A tryptophan on a helix marks this site on the probable GTP-binding protein EngB from Verrucomicrobiota, where it hydrogen-bonds to the CDR3 backbone of a 124-residue nanobody. All structures and outcomes here are computational predictions, untested by experiment.

Target: MKIDSARFIASATDLEACPPSNQPEFAFVGRSNVGKSSLINMLTNSKQLAKTSGTPGKTKLINLFRINNAWTLVDLPGYGYAKLSKQKQHDFNIHVSEYLNERENLKHIFLLVDSMLEPLDGDLAFAEWLQECGLPYSIIFTKTDRSSDAKVKNHSGQFLQGCEAWGLKPHNTYSCSAKTKQGRGQIMKWIESQLPKKKKGKTSPTINVGWMKKR

Starting nanobody: QVQLQESGGGLVQPGGSLRLSCAASGFPISLRPMSWVRQAPGEGREWVSDISIDDGETFYADSVKGRFTIARDNVKNTLYLLMDSLKSDDTAVYYCARSIYFFPPESVAELGHWGQGTQVTVSS

Modelled complex:
């Protein structure tokens, strides 16, 4: 997918504050410091569309970005970064769960997992929770440039073995580096394949129906 | 299928100790927040303790802090409540429960799967 435009739409505390839309949404979630903002900026060819870690307040919100005026990239709050107060954990539970389960135009969830680390129970737990909710998700292994190919394969293999042990079935898996742009083409091509096809302009005045038969 | 089974309750004198167990099946106990909740006769359900997923951080109600300890054994897939310095006010049915959310719940209403409970009676 070529990126023609990438624009900030809104920050929202909950689903009710998210602007209504009929365009497909693709959500990105992971532990704090997994490299989510850097990955989003790399995917969208943007320098500062998503703020990097350390920006106060923005990492606690649902951030929505319009891509090519055709789909929405949704940057969800991170989990597991710095101990949250019990009230903030509750707010995450309510607002993230509500968005994921009730947002009608949400099409897919990308769970980011840091490839530098051995599998964390929190990441496996989030995948298990998405699976139990019946939500469609894929795994993105991040920071693959920070370790040897062998270590990356070992850590990602251990994570996927953990998924298999509990019957977790992510739709796809990707290996990505925001630094080298590894994985960008694969993810963006997959997202493009999930978008509704554009209708052609009026060029056949005698035929008005070649457009959409399901057969 | 998710199942939770409590055991270890019984009759104990004031100042005594008990260890409650909750055997989990159908999910790894390390991958969900777990809670202990109690219900005294004629009262509502009272949150007692939580244990989180990642670092095993523990939380306690003020009424039990310093006397009760929540723990888990991921190999046995079992949650524990170690109760020391028991008082008559601790008499209740004790339940283990699993959160419906990723983080530990703020209230009992956010717990989705419950055990059958085990009776603890503190009486002289």

Numbering is sequential along each chain, not an antibody scheme. Mutations are always in the nanobody, and each design is compared with its parent, the best design so far. Only improvements are carried forward.

The first design pairs F103L with E110N in CDR3. Phe103 lies against target Tyr79, Leu84, Gln89 and Phe92 and makes a backbone hydrogen bond to Asn93, while Glu110 grazes target His90 and Ile94. This variant is predicted to bind worse. It has no reliable pose, and although losing the ring is a plausible cause, the two mutations cannot be separated.

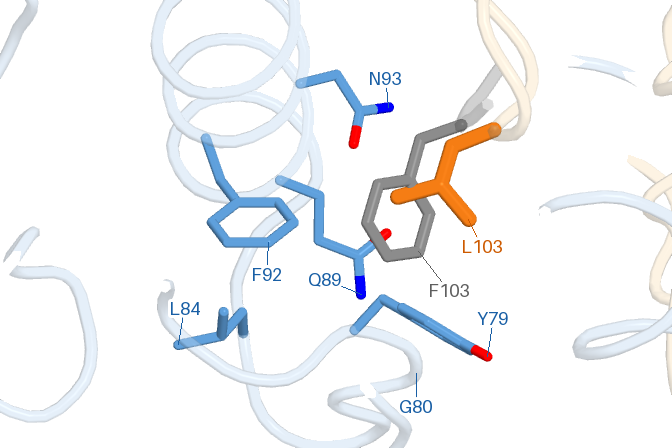
F103L near target Tyr79, Leu84 and Phe92, with the old side chain gray, the new one orange and target residues blue. Throughout, dashed lines are the polar contacts of just the one model drawn; some don't hold up in repeat predictions, and the text doesn't count them.

Y101G and E110D change CDR3 where Tyr101 rests on target Asn93, Ile94 and Ser97, and Glu110 brushes the surface. With both, the modelled association seems to hold. Gly101 only skims target Asn93 and Trp129, and Asp110 has no stable contact, so the contacts do not explain the tolerance.

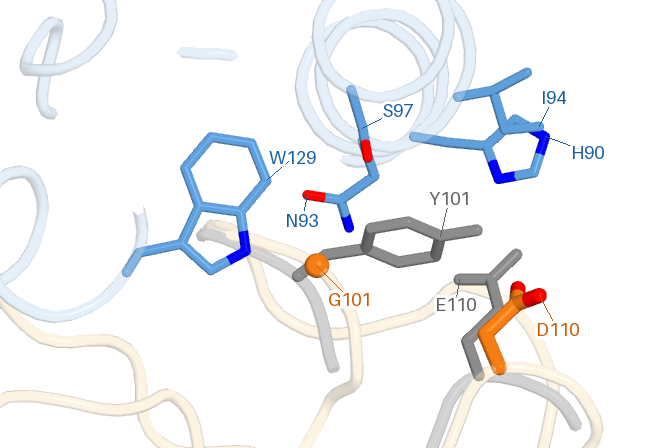
Y101G and E110D with target His90, Asn93, Ile94, Ser97 and Trp129.

E110H replaces the same glutamate beside target His90 and Ile94. The expectation is that it leaves binding about the same. His110 finds no lasting partner, and target Lys86 switches its salt bridge from binder Asp50 to Glu106. Position 110 appears to contribute little in this parent.

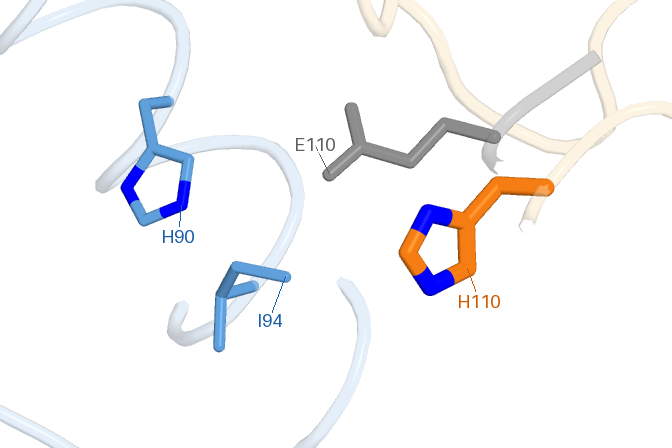
E110H with target His90 and Ile94.

F102D puts an acid in place of the CDR3 ring nestled among target Tyr79, Phe92, Ala125 and Phe126. The variant is predicted to bind far worse. The nanobody can no longer be placed with confidence, probably because this nonpolar pocket offers a carboxylate nothing in return for the water it must shed.

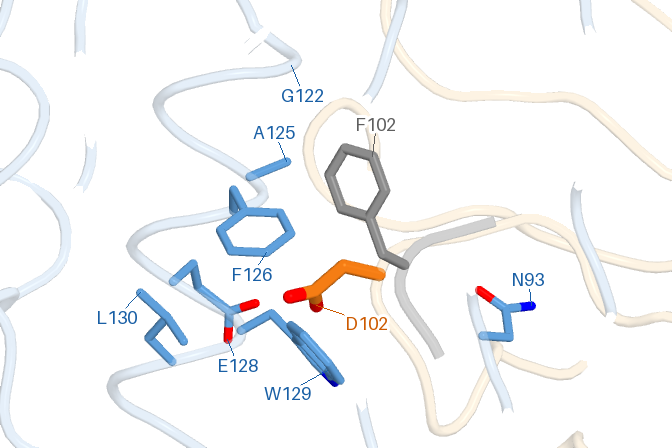
F102D laid onto the parent's pose, with target Ala125, Phe126 and Trp129.

I29V alters a CDR1 residue with no stable target contact, and E106R reverses the charge of a CDR3 residue lying against target His90. With the pair, the computed association seems to improve, and this design becomes the parent. Val29 still lacks a partner, while Arg106 keeps His90 and adds a hydrogen bond to target Gln87. That points to the arginine without isolating it.

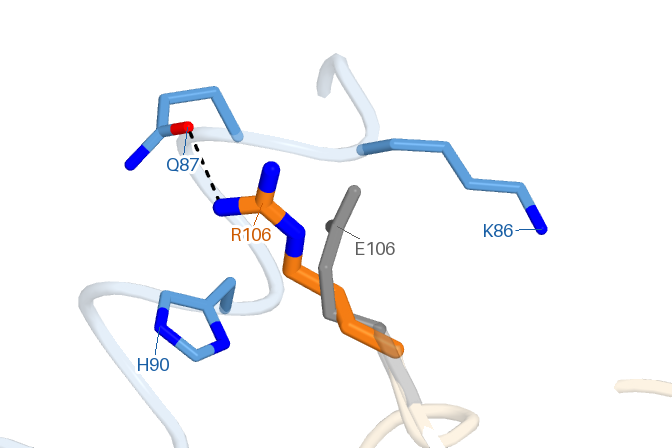
E106R with target Lys86, Gln87 and His90.

D55G removes a CDR2 side chain that has no lasting hold on the target. The prediction is that it strengthens binding, so it is carried forward. Gly55 has no partner either, but CDR3 shifts: Phe102 and Phe103 settle against target Asn93 and leave target Ala125 and Tyr79, respectively. Glycine may let CDR2 adopt an easier backbone shape, an indirect effect that the contacts cannot confirm.

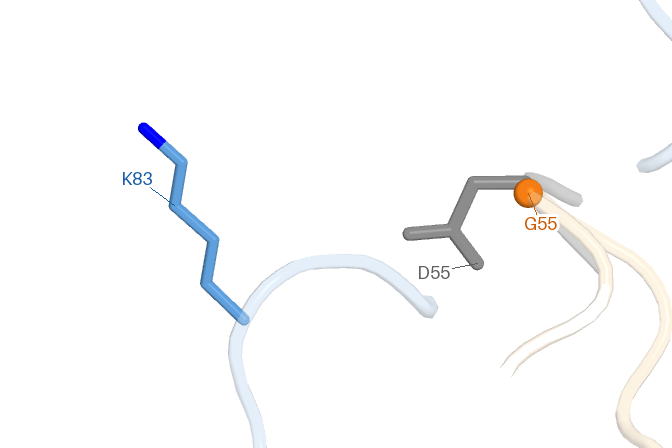
D55G with target Lys83.

R106L swaps the arginine resting on target His90 for a nonpolar side chain. This variant is predicted to bind worse. Leu106 still meets His90 and also reaches target Lys86, which suggests that packing cannot replace the arginine's charge or polar tip.

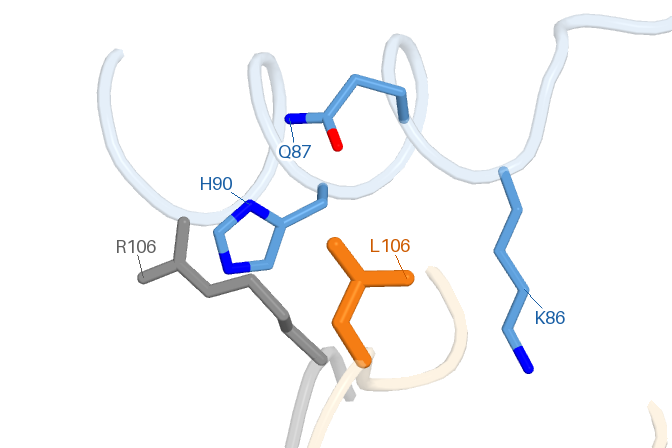
R106L with target Lys86, Gln87 and His90.

R106E restores the original glutamate beside target His90 while keeping Val29 and Gly55. With it, the modelled association seems to deteriorate. Glu106 also lies on His90, but the salt bridge from binder Asp50 to target Lys86 is lost. This reversal isolates position 106 and supports crediting arginine with at least part of the earlier gain.

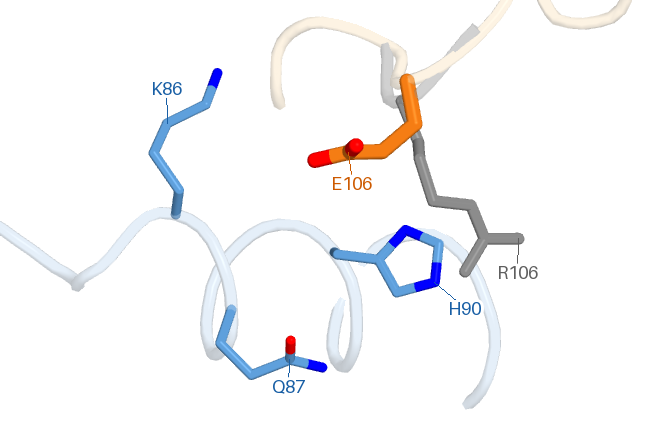
R106E with target Lys86, Gln87 and His90.

P28M changes the CDR1 proline on target Trp166, and Y101F removes the hydroxyl from the tyrosine on target Ile94 and Ser97. Together they are expected to weaken binding sharply. Met28 keeps Trp166, and Phe101 meets target Asn93 and Ser97, so the contacts hardly account for so large a loss. Proline's rigidity, the hydroxyl or both may matter.

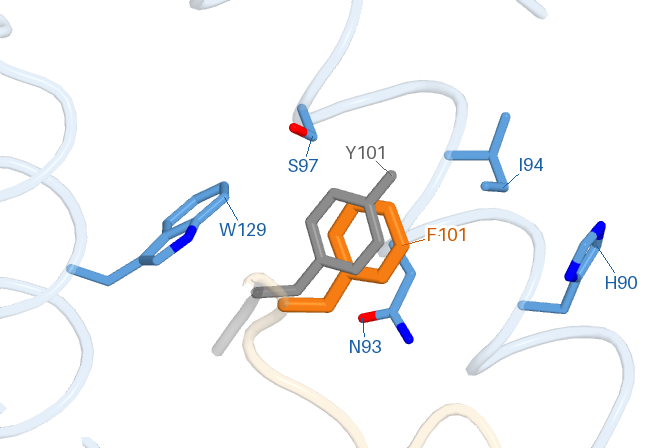
Y101F with target Asn93, Ile94, Ser97 and Trp129.

Y101G now comes alone, taking away the ring that covers target Ile94 and Ser97. The variant is predicted to bind far worse. Gly101 only grazes target Asn93 and Trp129, and binder Phe103 slips off target His90 and Ile94. The same mutation is tolerated alongside E110D in the starting design, so its cost seems to depend on context: either this parent's CDR3 relies more on the ring, or E110D compensates.

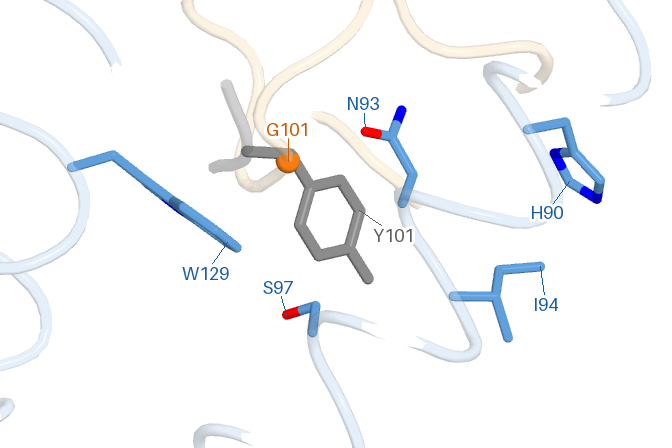
Y101G with target His90, Asn93, Ile94, Ser97 and Trp129.

I53V trims one carbon from the CDR2 residue against target Asp121 and Ala125. With it, the computed association seems to improve, and this design is the new parent. Val53 keeps both partners. The smaller side chain may fit more comfortably, though the contacts show no reason for the gain.

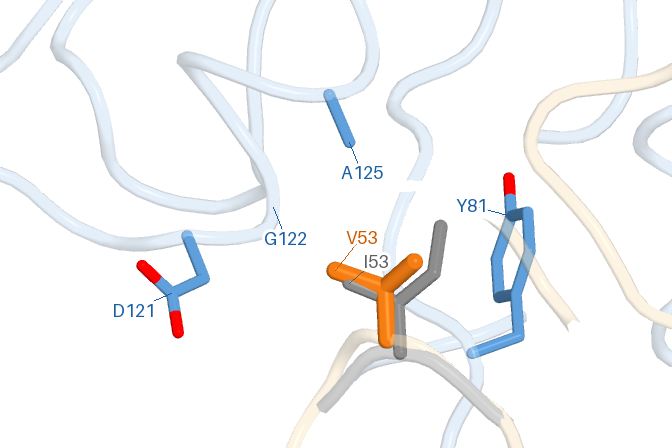
I53V with target Tyr81, Asp121, Gly122 and Ala125.

A109S adds a hydroxyl to a CDR3 residue with no regular target partner. The prediction is that it leaves binding essentially unchanged, so alanine stays. Ser109 also makes no lasting contact, which probably explains the indifference.

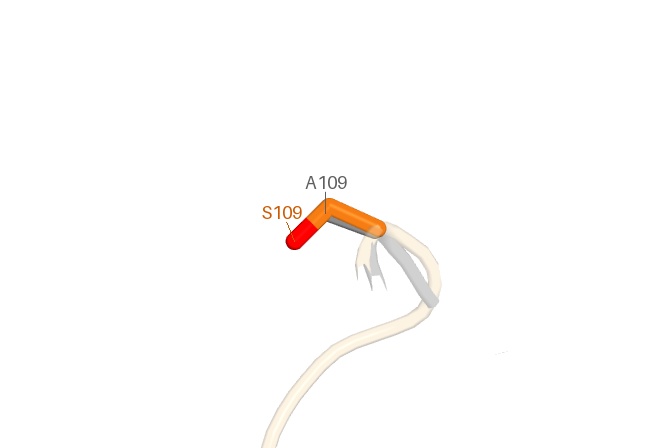
A109S, with no target residue close enough to be drawn.

L31N puts an amide in place of the CDR1 leucine lying across target Asp121, Leu124 and Ala125. This variant is predicted to bind worse. Asn31 leaves that patch for target Trp166, presumably because a polar side chain is a poor match for the helix's leucine and alanine.

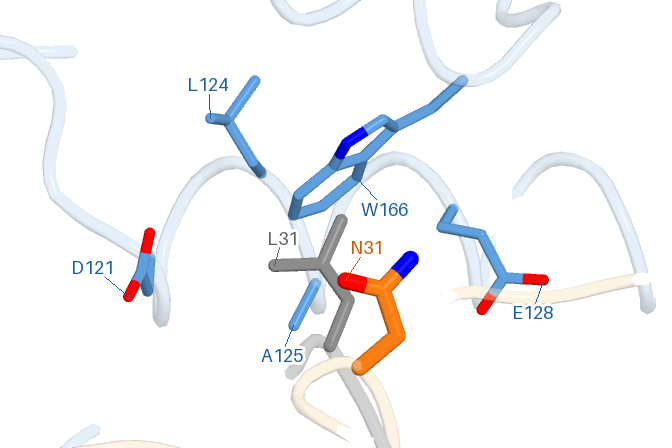
L31N with target Asp121, Leu124, Ala125 and Trp166.

R106K exchanges one basic residue for another against target His90. With lysine, the modelled association seems to hold, and the parent keeps arginine. Lys106 preserves the His90 contact. Taken with leucine and glutamate, this suggests a preference for a long, positively charged side chain, although neither basic residue forms a salt bridge with the target.

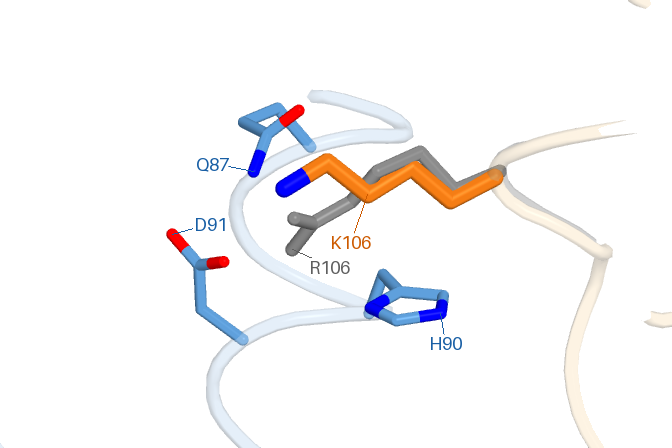
R106K with target Gln87, His90 and Asp91.

L31D brings a negative charge to the leucine's place on target Asp121, Leu124 and Ala125. It is expected to weaken binding greatly. Like asparagine, Asp31 moves to target Trp166, but it also sits near target Glu128. Repulsion between the acids, added to the lost packing, probably explains the larger penalty, despite a new salt bridge from binder Arg98 to Glu128.

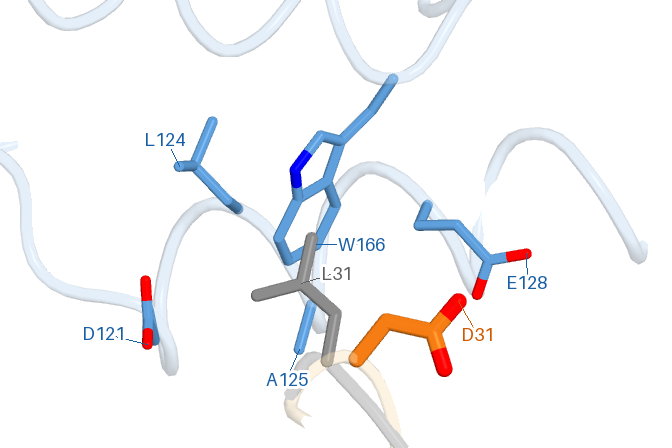
L31D with target Leu124, Ala125, Glu128 and Trp166.

E57G removes a CDR2 side chain that touches target Ala82 and hydrogen-bonds to Gln89, while I100S changes the CDR3 residue whose backbone bonds to target Trp129. This variant is predicted to bind about the same, and the parent stays. Gly57 loses its contacts, but Ser100 keeps the backbone bond. Binder Ser52 takes over Gln89, and Val53 and Asp54 meet target Tyr81, which may offset the loss.

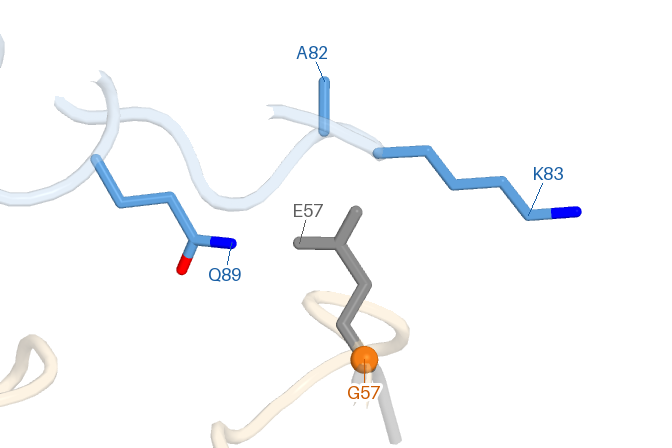
E57G with target Ala82, Lys83 and Gln89.

D50R reverses the charge of the CDR2 aspartate that forms a salt bridge with target Lys86. With it, the computed association seems to deteriorate severely. No dependable pose emerges. The E110H design gives up this bridge at no evident cost, though with Glu106 stepping in, so the likelier trouble is a bulky positive group facing the lysine.

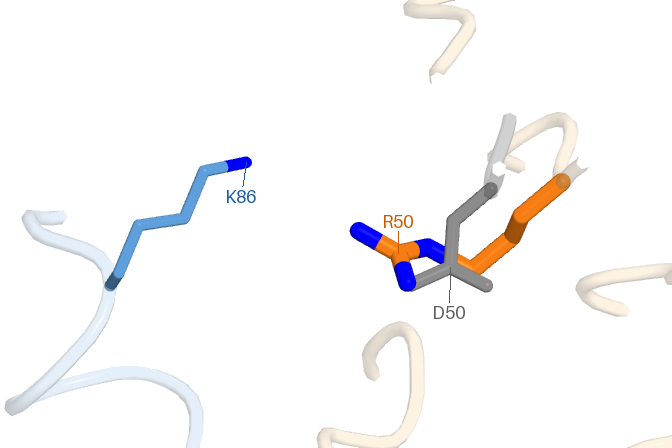
D50R with target Lys86.

The best design overall carries I29V, I53V, D55G and E106R. It is predicted to bind far better than the starting nanobody, and its interface is modelled with confidence.

Final nanobody: QVQLQESGGGLVQPGGSLRLSCAASGFPVSLRPMSWVRQAPGEGREWVSDISVDGGETFYADSVKGRFTIARDNVKNTLYLLMDSLKSDDTAVYYCARSIYFFPPRSVAELGHWGQGTQVTVSS

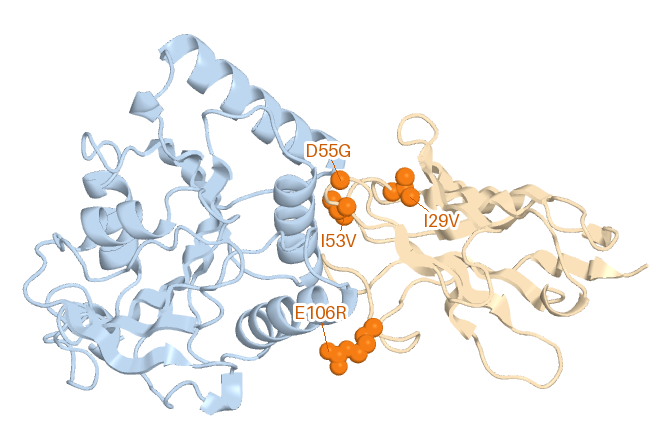
The final complex, with the target pale blue, the nanobody pale orange and the side chains that differ from the start as orange spheres.

Against this target, the predictions favor an aromatic CDR3 core: Tyr101 on target Ile94 and Ser97, Phe102 on target Asn93, Phe126 and Trp129, and probably Phe103 on target His90, Asn93 and Ile94. They also favor aliphatic side chains against the target helix around Ala125, with leucine at binder position 31 and valine at 53. Position 106 does best with arginine or lysine beside target His90, and 55 does better with glycine than with aspartate.

Complementary charges ring this core. Binder Asp50 pairs with target Lys86, Asp54 with target Arg31, Arg32 with target Glu128 and Glu132, and Arg98 with target Glu132, though only Asp50 is probed by mutation. Binder positions 57, 100, 109 and 110 look tolerant in the designs tried. The predictions argue against an acid at 102, a polar or acidic residue at 31, arginine at 50, leucine or glutamate at 106 and, in the improved designs, glycine at 101 or P28M combined with Y101F.